Side-chain preferences of a minibinder against a bacterial DUF4258 domain-containing protein

The site on this bacterial DUF4258 domain-containing protein mixes aromatic and aliphatic surface with acidic residues and an arginine-bearing helix. A binder has to cover the nonpolar parts while giving the charged and hydrogen-bonding groups partners in place of the water they lose. The design examined here is a 79-residue minibinder. All structures and effects on binding come from computer modelling, and none has been measured.

Target sequence: MLCHDDTIRMTQHMALRCRERRIRYNDIKNAIITGEIIENYPDDYPQPSCLVLGDTLNGMPIHVVAGVSDEALWLITAYYPDRDMWEADLKTRKEH

Starting binder sequence: HDEVEILLFKDIGDVIIIVFRYKGKDFAAIYEKQDKELSIYPVVNGIAFVEGIKPLMILYLDDVEKNIDRIKEEVKKLV

Co-folded model of the target and the binder:
């Protein structure tokens, strides 16, 4: 996965959500660089995508949804995972 | 045959991503469950959610699947 500043693209949607949720760009970068891909979607249309679990710079767990193209990593959205949707490890989906 | 196609419906837990096709144009939608907000964007050069592109439409709904026919009708208005 490409993790250089010039290959990461902030989408309009991501920028809006990060402002609302007070998640900074450097928090997203830290989560991607030091985190783990917990779900991979290689067959997504129009481009492959993935779900990353990582931490903000102050240690708060976040999910990042990113699209992958030949040219760049597209930051789609980021959020603090909802415990109603995820088990305590924040990478195992709850059923129902 | 005047139908909106769903090319992708992906529930990622906190987020649902949907890609629609209508009359040869593709639209990428993202529903964020925490906000009950569906935002619909054009697909540009094979890329969804492009930098600097504002949503074409924003809808507020409690449930995407229960409202899927309504969402499809709104997508038709974009063409």
């Amino acid at each position: 996965m490409l993790c250089h500043d010039d290959t990461i693209r902030m989408t309009q949607h991501m920028a809006l959500r990060c402002r609302e949720r007070r998640i900074r760009y450097n928090d997203i970068k830290n989560a991607i660089i030091t985190g783990e891909i917990i779900e991979n979607y290689p067959d997504d249309y129009p481009q492959p995508s993935c779900l990353v679990l990582g931490d903000t710079l102050n240690g708060m767990p976040i999910h990042v949804v990113a699209g992958v193209s030949d040219e760049a990593l597209w930051l789609i959205t980021a959020y603090y995972p909802d415990r109603d949707m995820w088990e305590a490890d924040l990478k195992t989906r709850k059923e129902h | 045959h005047d139908e909106v196609e769903i090319l992708l419906f992906k529930d990622i837990g906190d987020v649902i991503i949907i890609v629609f096709r209508y009359k040869g144009k593709d639209f990428a939608a993202i529903y964020e469950k925490q906000d009950k907000e569906l935002s619909i964007y054009p697909v540009v050069n094979g890329i969804a959610f492009v930098e600097g592109i504002k949503p074409l439409m924003i809808l507020y709904l409690d449930d995407v699947e229960k409202n899927i026919d309504r969402i499809k009708e709104e997508v038709k208005k974009l063409v």

In the starting model, the binder's first strand lies against target Y41, D44, Y45 and L51. Binder E32, D35 and E37 form salt bridges with the helix carrying target R17 and R21, and a loop running through binder I47 to E51 meets target residues including M10, P46, W74 and I76. Each variant is built on and compared with the current lead, which at first is the starting design.

D26→E, in the binder's third strand, is predicted to be neutral. Both acids hydrogen-bond to target Y45 and rest against it, so the extra methylene preserves the local interaction. Elsewhere, binder D11 gains a salt bridge to target R93 and binder I12 reaches target S49 and C50, while contacts with target D82 and Y79 are lost. The edit is not kept.

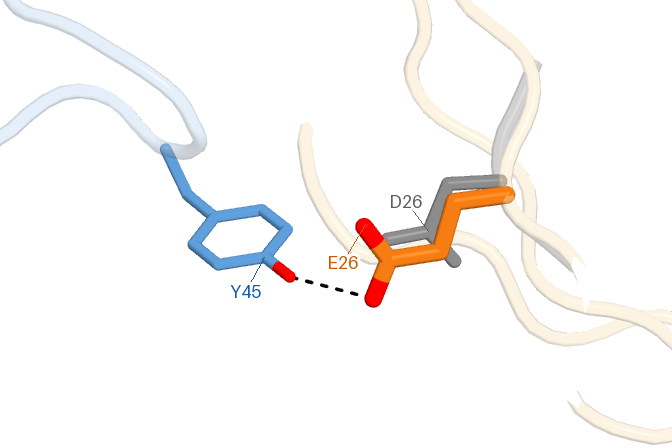
Binder D26→E beside target Y45, with the old side chain in gray, the new one in orange and the target in blue. In every panel, a dashed line is a polar contact in that particular model; the text goes by what most predictions agree on, which may be fewer bonds.

The loop edit K33→G leaves predicted binding about the same. The lysine only grazes target M85, and glycine has no lasting contact with the target, so there appears to be little to lose in this pose. K33 stays.

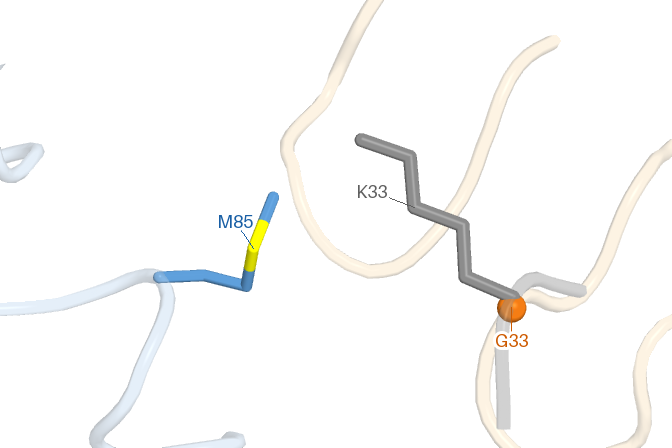
Binder K33→G near target M85.

Lengthening a loop acid with D14→E is also predicted to be neutral. Glutamate retains the contact with target Y79 and the hydrogen bonds to target W86 and the D82 backbone, and it additionally lies against target P81, D82 and M85. The broader contact may be offset by the loss of the backbone hydrogen bond from binder A48 to target Q47. The current lead is unchanged.

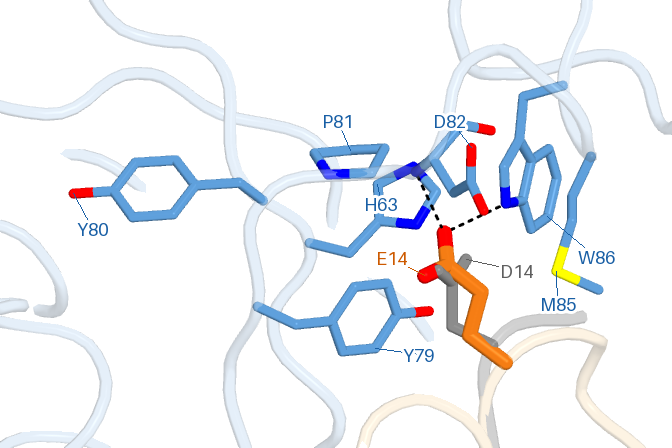
Binder D14→E among target Y79, P81, D82, M85 and W86.

The D35→Q variant is expected to bind about as well as the current lead. This loop aspartate forms salt bridges with target R17 and R21 but also sits near the negative charge of target E20, whereas glutamine only brushes the arginines. Removing an attraction and a repulsion together plausibly leaves little net change, and D35 is retained.

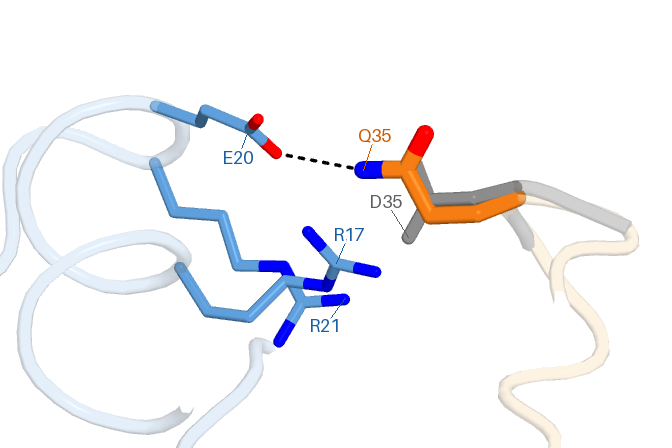
Binder D35→Q with target R17, E20 and R21.

No appreciable change is predicted for G46→D. The loop glycine makes only glancing contact with target P46 and Q47, and aspartate is just as marginal against these and target Y45. The added carboxylate finds no steady partner and is not carried forward.

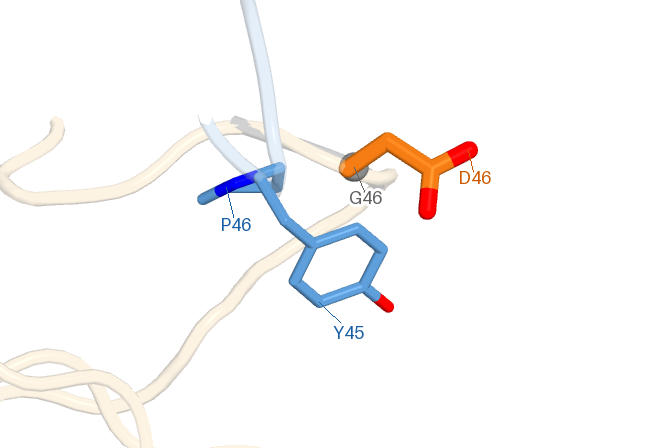
Binder G46→D near target Y45 and P46.

Further along that loop, G52→S is predicted to be neutral. Glycine skims target Q12, and serine makes no persistent target contact. The backbone hydrogen bond from binder A48 to target Q47 disappears without evident cost. The starting design remains the current lead.

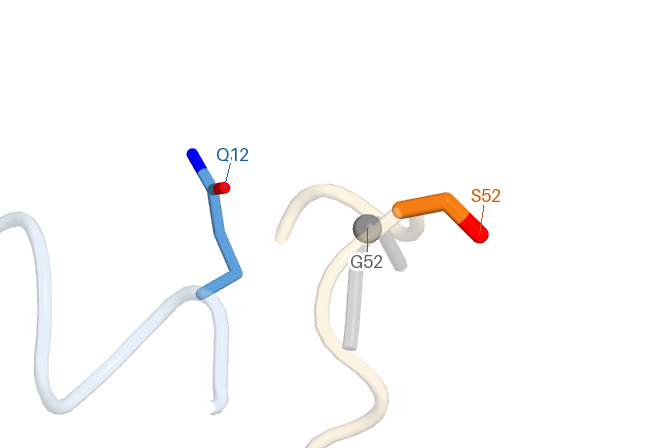
Binder G52→S near target Q12.

L61→K, in the binder's fifth strand, is predicted to be beneficial. Neither leucine nor lysine has steady contact with the target, but a backbone-to-backbone hydrogen bond appears between binder V50 and target Q12. Any benefit is therefore likely to be indirect, perhaps a small adjustment of the fold or pose when a charged residue replaces a hydrophobic one away from the interface. This variant becomes the current lead.

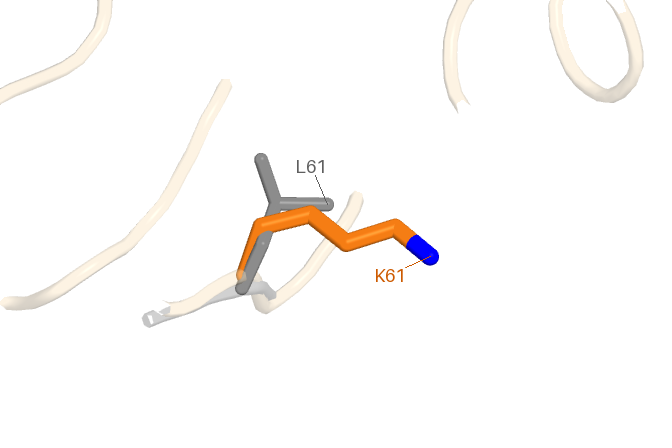
Binder L61→K, with no target residue close enough to be drawn.

The loop edit Q34→I is predicted to be strongly deleterious. Glutamine hydrogen-bonds to the backbone of target Y80, which an isoleucine side chain cannot do, and the replacement only grazes target R21. Despite some gains elsewhere, the distant binder loop also loosens: A48 loses its hydrogen bond to target Q47, and V50 loses its hold on target Q12 and W74. The large penalty may reflect both the missing polar contact and this wider shift. Q34 is kept.

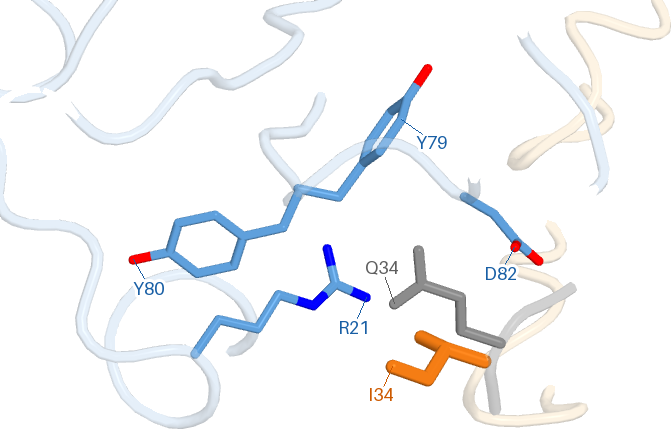
Binder Q34→I with target R21, Y79, Y80 and D82.

With Y41→Q in its fourth strand, the design is expected to be a weaker binder. Binder Y41 both lies against target H13 and hydrogen-bonds to it, while glutamine makes no stable target contact. The amide could form hydrogen bonds in principle, but it seems to lack the reach and flat surface of the phenol ring. The bond between binder V50 and target Q12 is lost as well, and the edit is discarded.

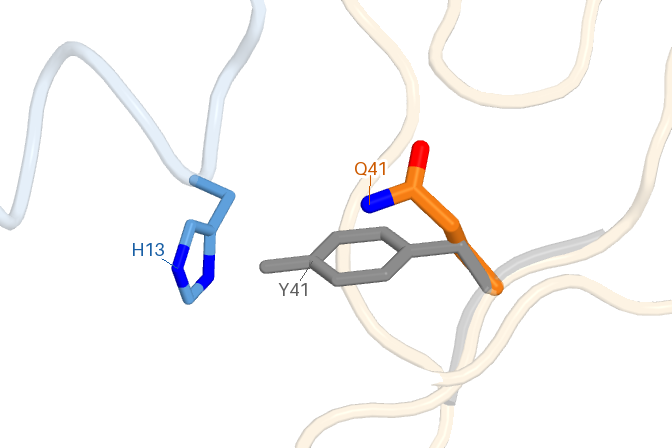
Binder Y41→Q beside target H13.

V50→M is predicted to be deleterious. Methionine still rests on target W74, as valine does, but this loop position no longer pairs its backbone with that of target Q12, and binder A48 loses its bond to target Q47. A compact, β-branched side chain may hold the loop in a better shape for backbone pairing than a long, flexible one. Valine stays.

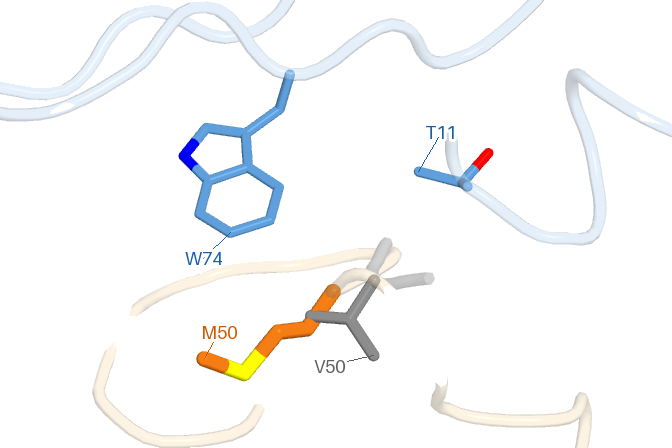
Binder V50→M with target T11 and W74.

D26→E, now made in the current lead carrying K61, is expected to give a weaker binder. Glutamate again keeps the hydrogen bond and packing with target Y45. The surrounding changes resemble those seen earlier, with gains at binder D11 and I12 and the loss of contacts from binder D14 to target D82 and from binder V15 to target Y79. These contacts do not explain why a previously neutral edit is now unfavorable. The longer acid helps in neither background and is not adopted.

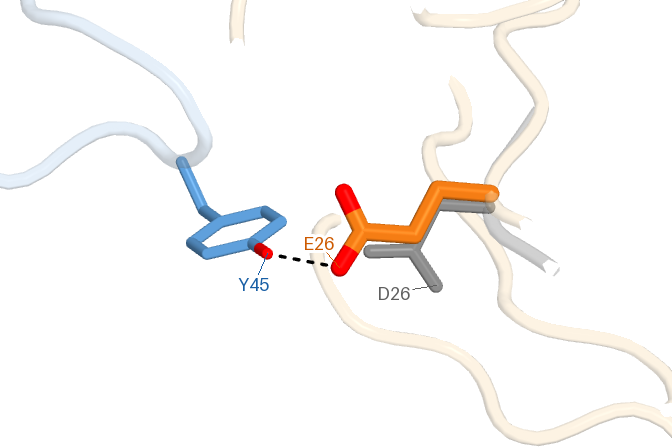
Binder D26→E in the K61 background, beside target Y45.

Shortening a loop side chain with I53→V is predicted to be deleterious. Both residues make only fleeting contact with target Q12, so direct interactions offer no explanation. Nearby, binder A48 loses its hydrogen bond to target Q47 and binder V50 leaves target W74, which suggests that isoleucine helps support the loop. The current lead keeps I53.

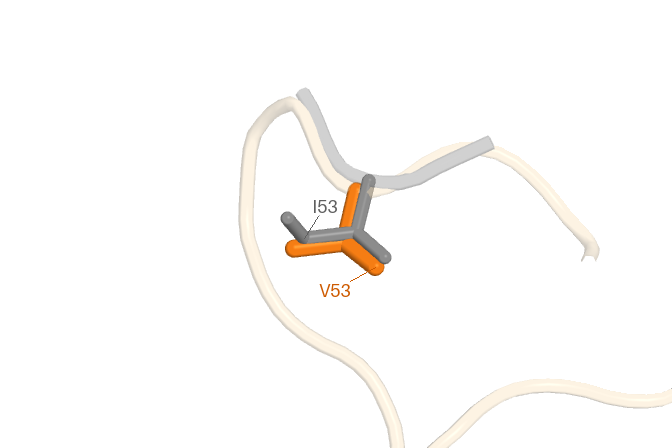
Binder I53→V, with no target residue near enough to be shown.

The K10→R variant, edited in the first strand, is expected to be a much stronger binder. Arginine makes the same kinds of contact as lysine, lying against target Y41 and D44 and forming a salt bridge with D44. Its flat guanidinium group may suit a carboxylate beside an aromatic ring better than lysine's ammonium does, although the contacts alone do not account for so large a gain. Elsewhere, binder I12 reaches target V65 and binder V43 leaves target P46. The variant becomes the current lead.

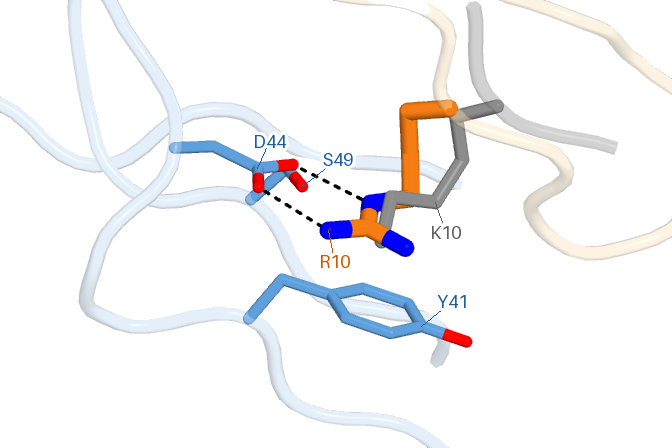
Binder K10→R with target Y41, D44 and S49.

At the binder's N terminus, H1→N is predicted to be beneficial. Neither residue has a lasting contact with the target, and the only change elsewhere is that binder V19 no longer rests on target P46. The contacts do not explain the improvement. N1 joins R10 and K61 in the current lead.

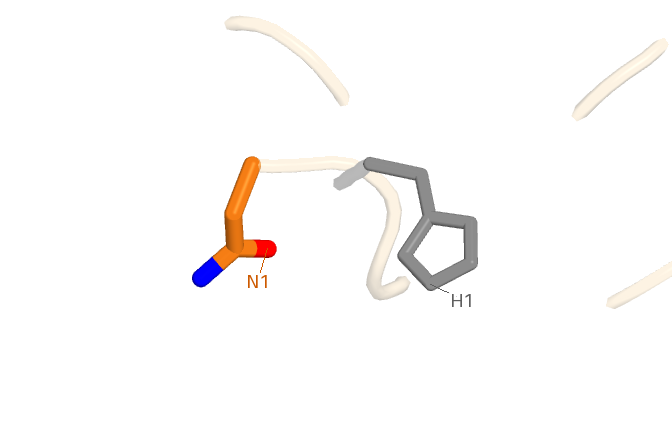
Binder H1→N, with the old binder laid onto the new pose and no target residue close enough to be drawn.

The reversion R10→K is predicted to be strongly deleterious. Lysine retains the salt bridge to target D44 and the packing against target Y41 and D44. Along the strand, however, binder D11 exchanges its salt bridge with target R93 for a backbone hydrogen bond, and binder I12 withdraws from target S49 and C50. Arginine may thus help seat the strand, though gaining those same contacts brought no net benefit in the first variant. The predicted preference for arginine is large in both directions, and R10 is kept.

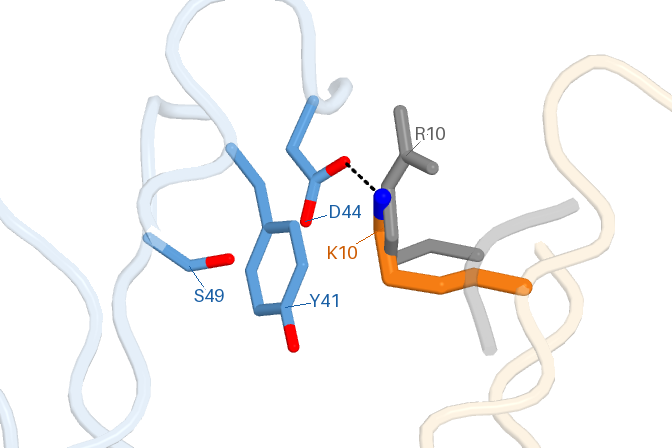
Binder R10→K with target Y41, D44 and S49.

Weaker binding is expected from I12→T, also in the first strand. Isoleucine fits against a largely nonpolar patch formed by target Y41, S49, C50, L51 and V65. Threonine keeps only Y41 among these and adds a backbone hydrogen bond to target R93, while binder G13 loses its backbone bonds to target E39 and R93 and binder D11 loses its salt bridge. The smaller, more polar side chain probably leaves the patch poorly covered, and it is not adopted.

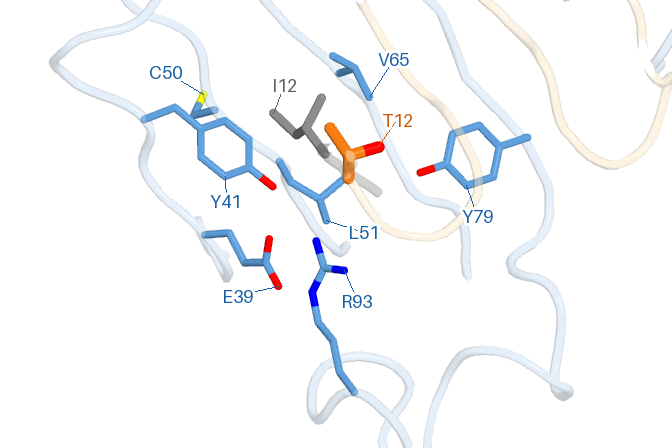
Binder I12→T with target residues including Y41, C50, L51, V65 and R93.

S39→V, in the fourth strand, is predicted to be deleterious. Serine lies at the fringe of target H13 and R17, whereas valine sits against H13. Binder E32 gains contact with target T77, but binder I47 and A48 lose theirs with target Q47. A branched nonpolar group may crowd this polar region, and the added packing is not enough to improve the design. S39 stays.

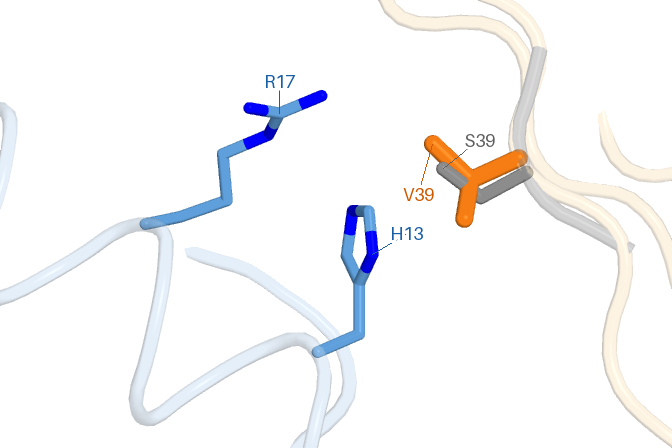
Binder S39→V with target H13 and R17.

The best design overall carries H1→N, K10→R and L61→K, and it is expected to be a much stronger binder than the starting design. Its interface is modelled with confidence.

Final binder sequence: NDEVEILLFRDIGDVIIIVFRYKGKDFAAIYEKQDKELSIYPVVNGIAFVEGIKPLMILYKDDVEKNIDRIKEEVKKLV

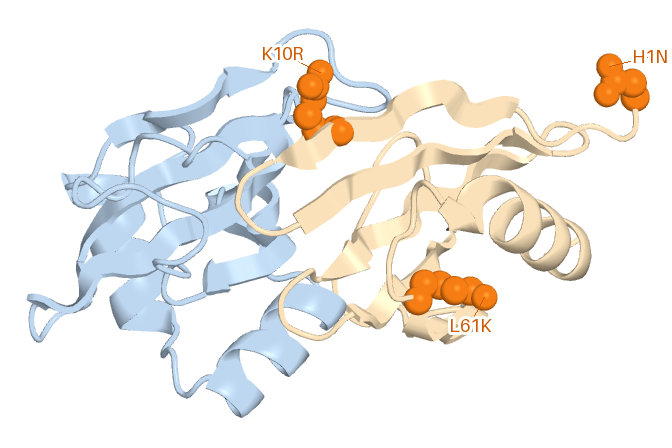
The final complex, with the target in pale blue, the binder in pale orange and the side chains from H1→N, K10→R and L61→K as orange spheres.

The predictions most clearly favor arginine over lysine at binder position 10, facing target Y41 and D44, together with a hydrophobic isoleucine at position 12 for the patch around target L51 and V65. At target H13, they favor a hydrogen-bonding aromatic ring at binder position 41 and a small, polar serine at 39. In the binder loop that meets target Q12, Q47 and W74, they favor valine at 50 and isoleucine at 53. Glutamine is strongly preferred to isoleucine at binder position 34, although its bond to target Y80 is not a steady feature of the final model. Binder K61 and N1 are favored without touching the target. Binder E32 and E37 against the arginine-bearing helix, and F49 against target T11 and I76, also form part of the modelled interface, but no variant tests them.

The edits tried at binder positions 14, 33, 35, 46 and 52 are tolerated without predicted gain. The predictions argue against smaller polar residues at binder positions 12 and 41, branched nonpolar residues at 34 and 39, longer side chains at 26 and 50, and a shorter one at 53.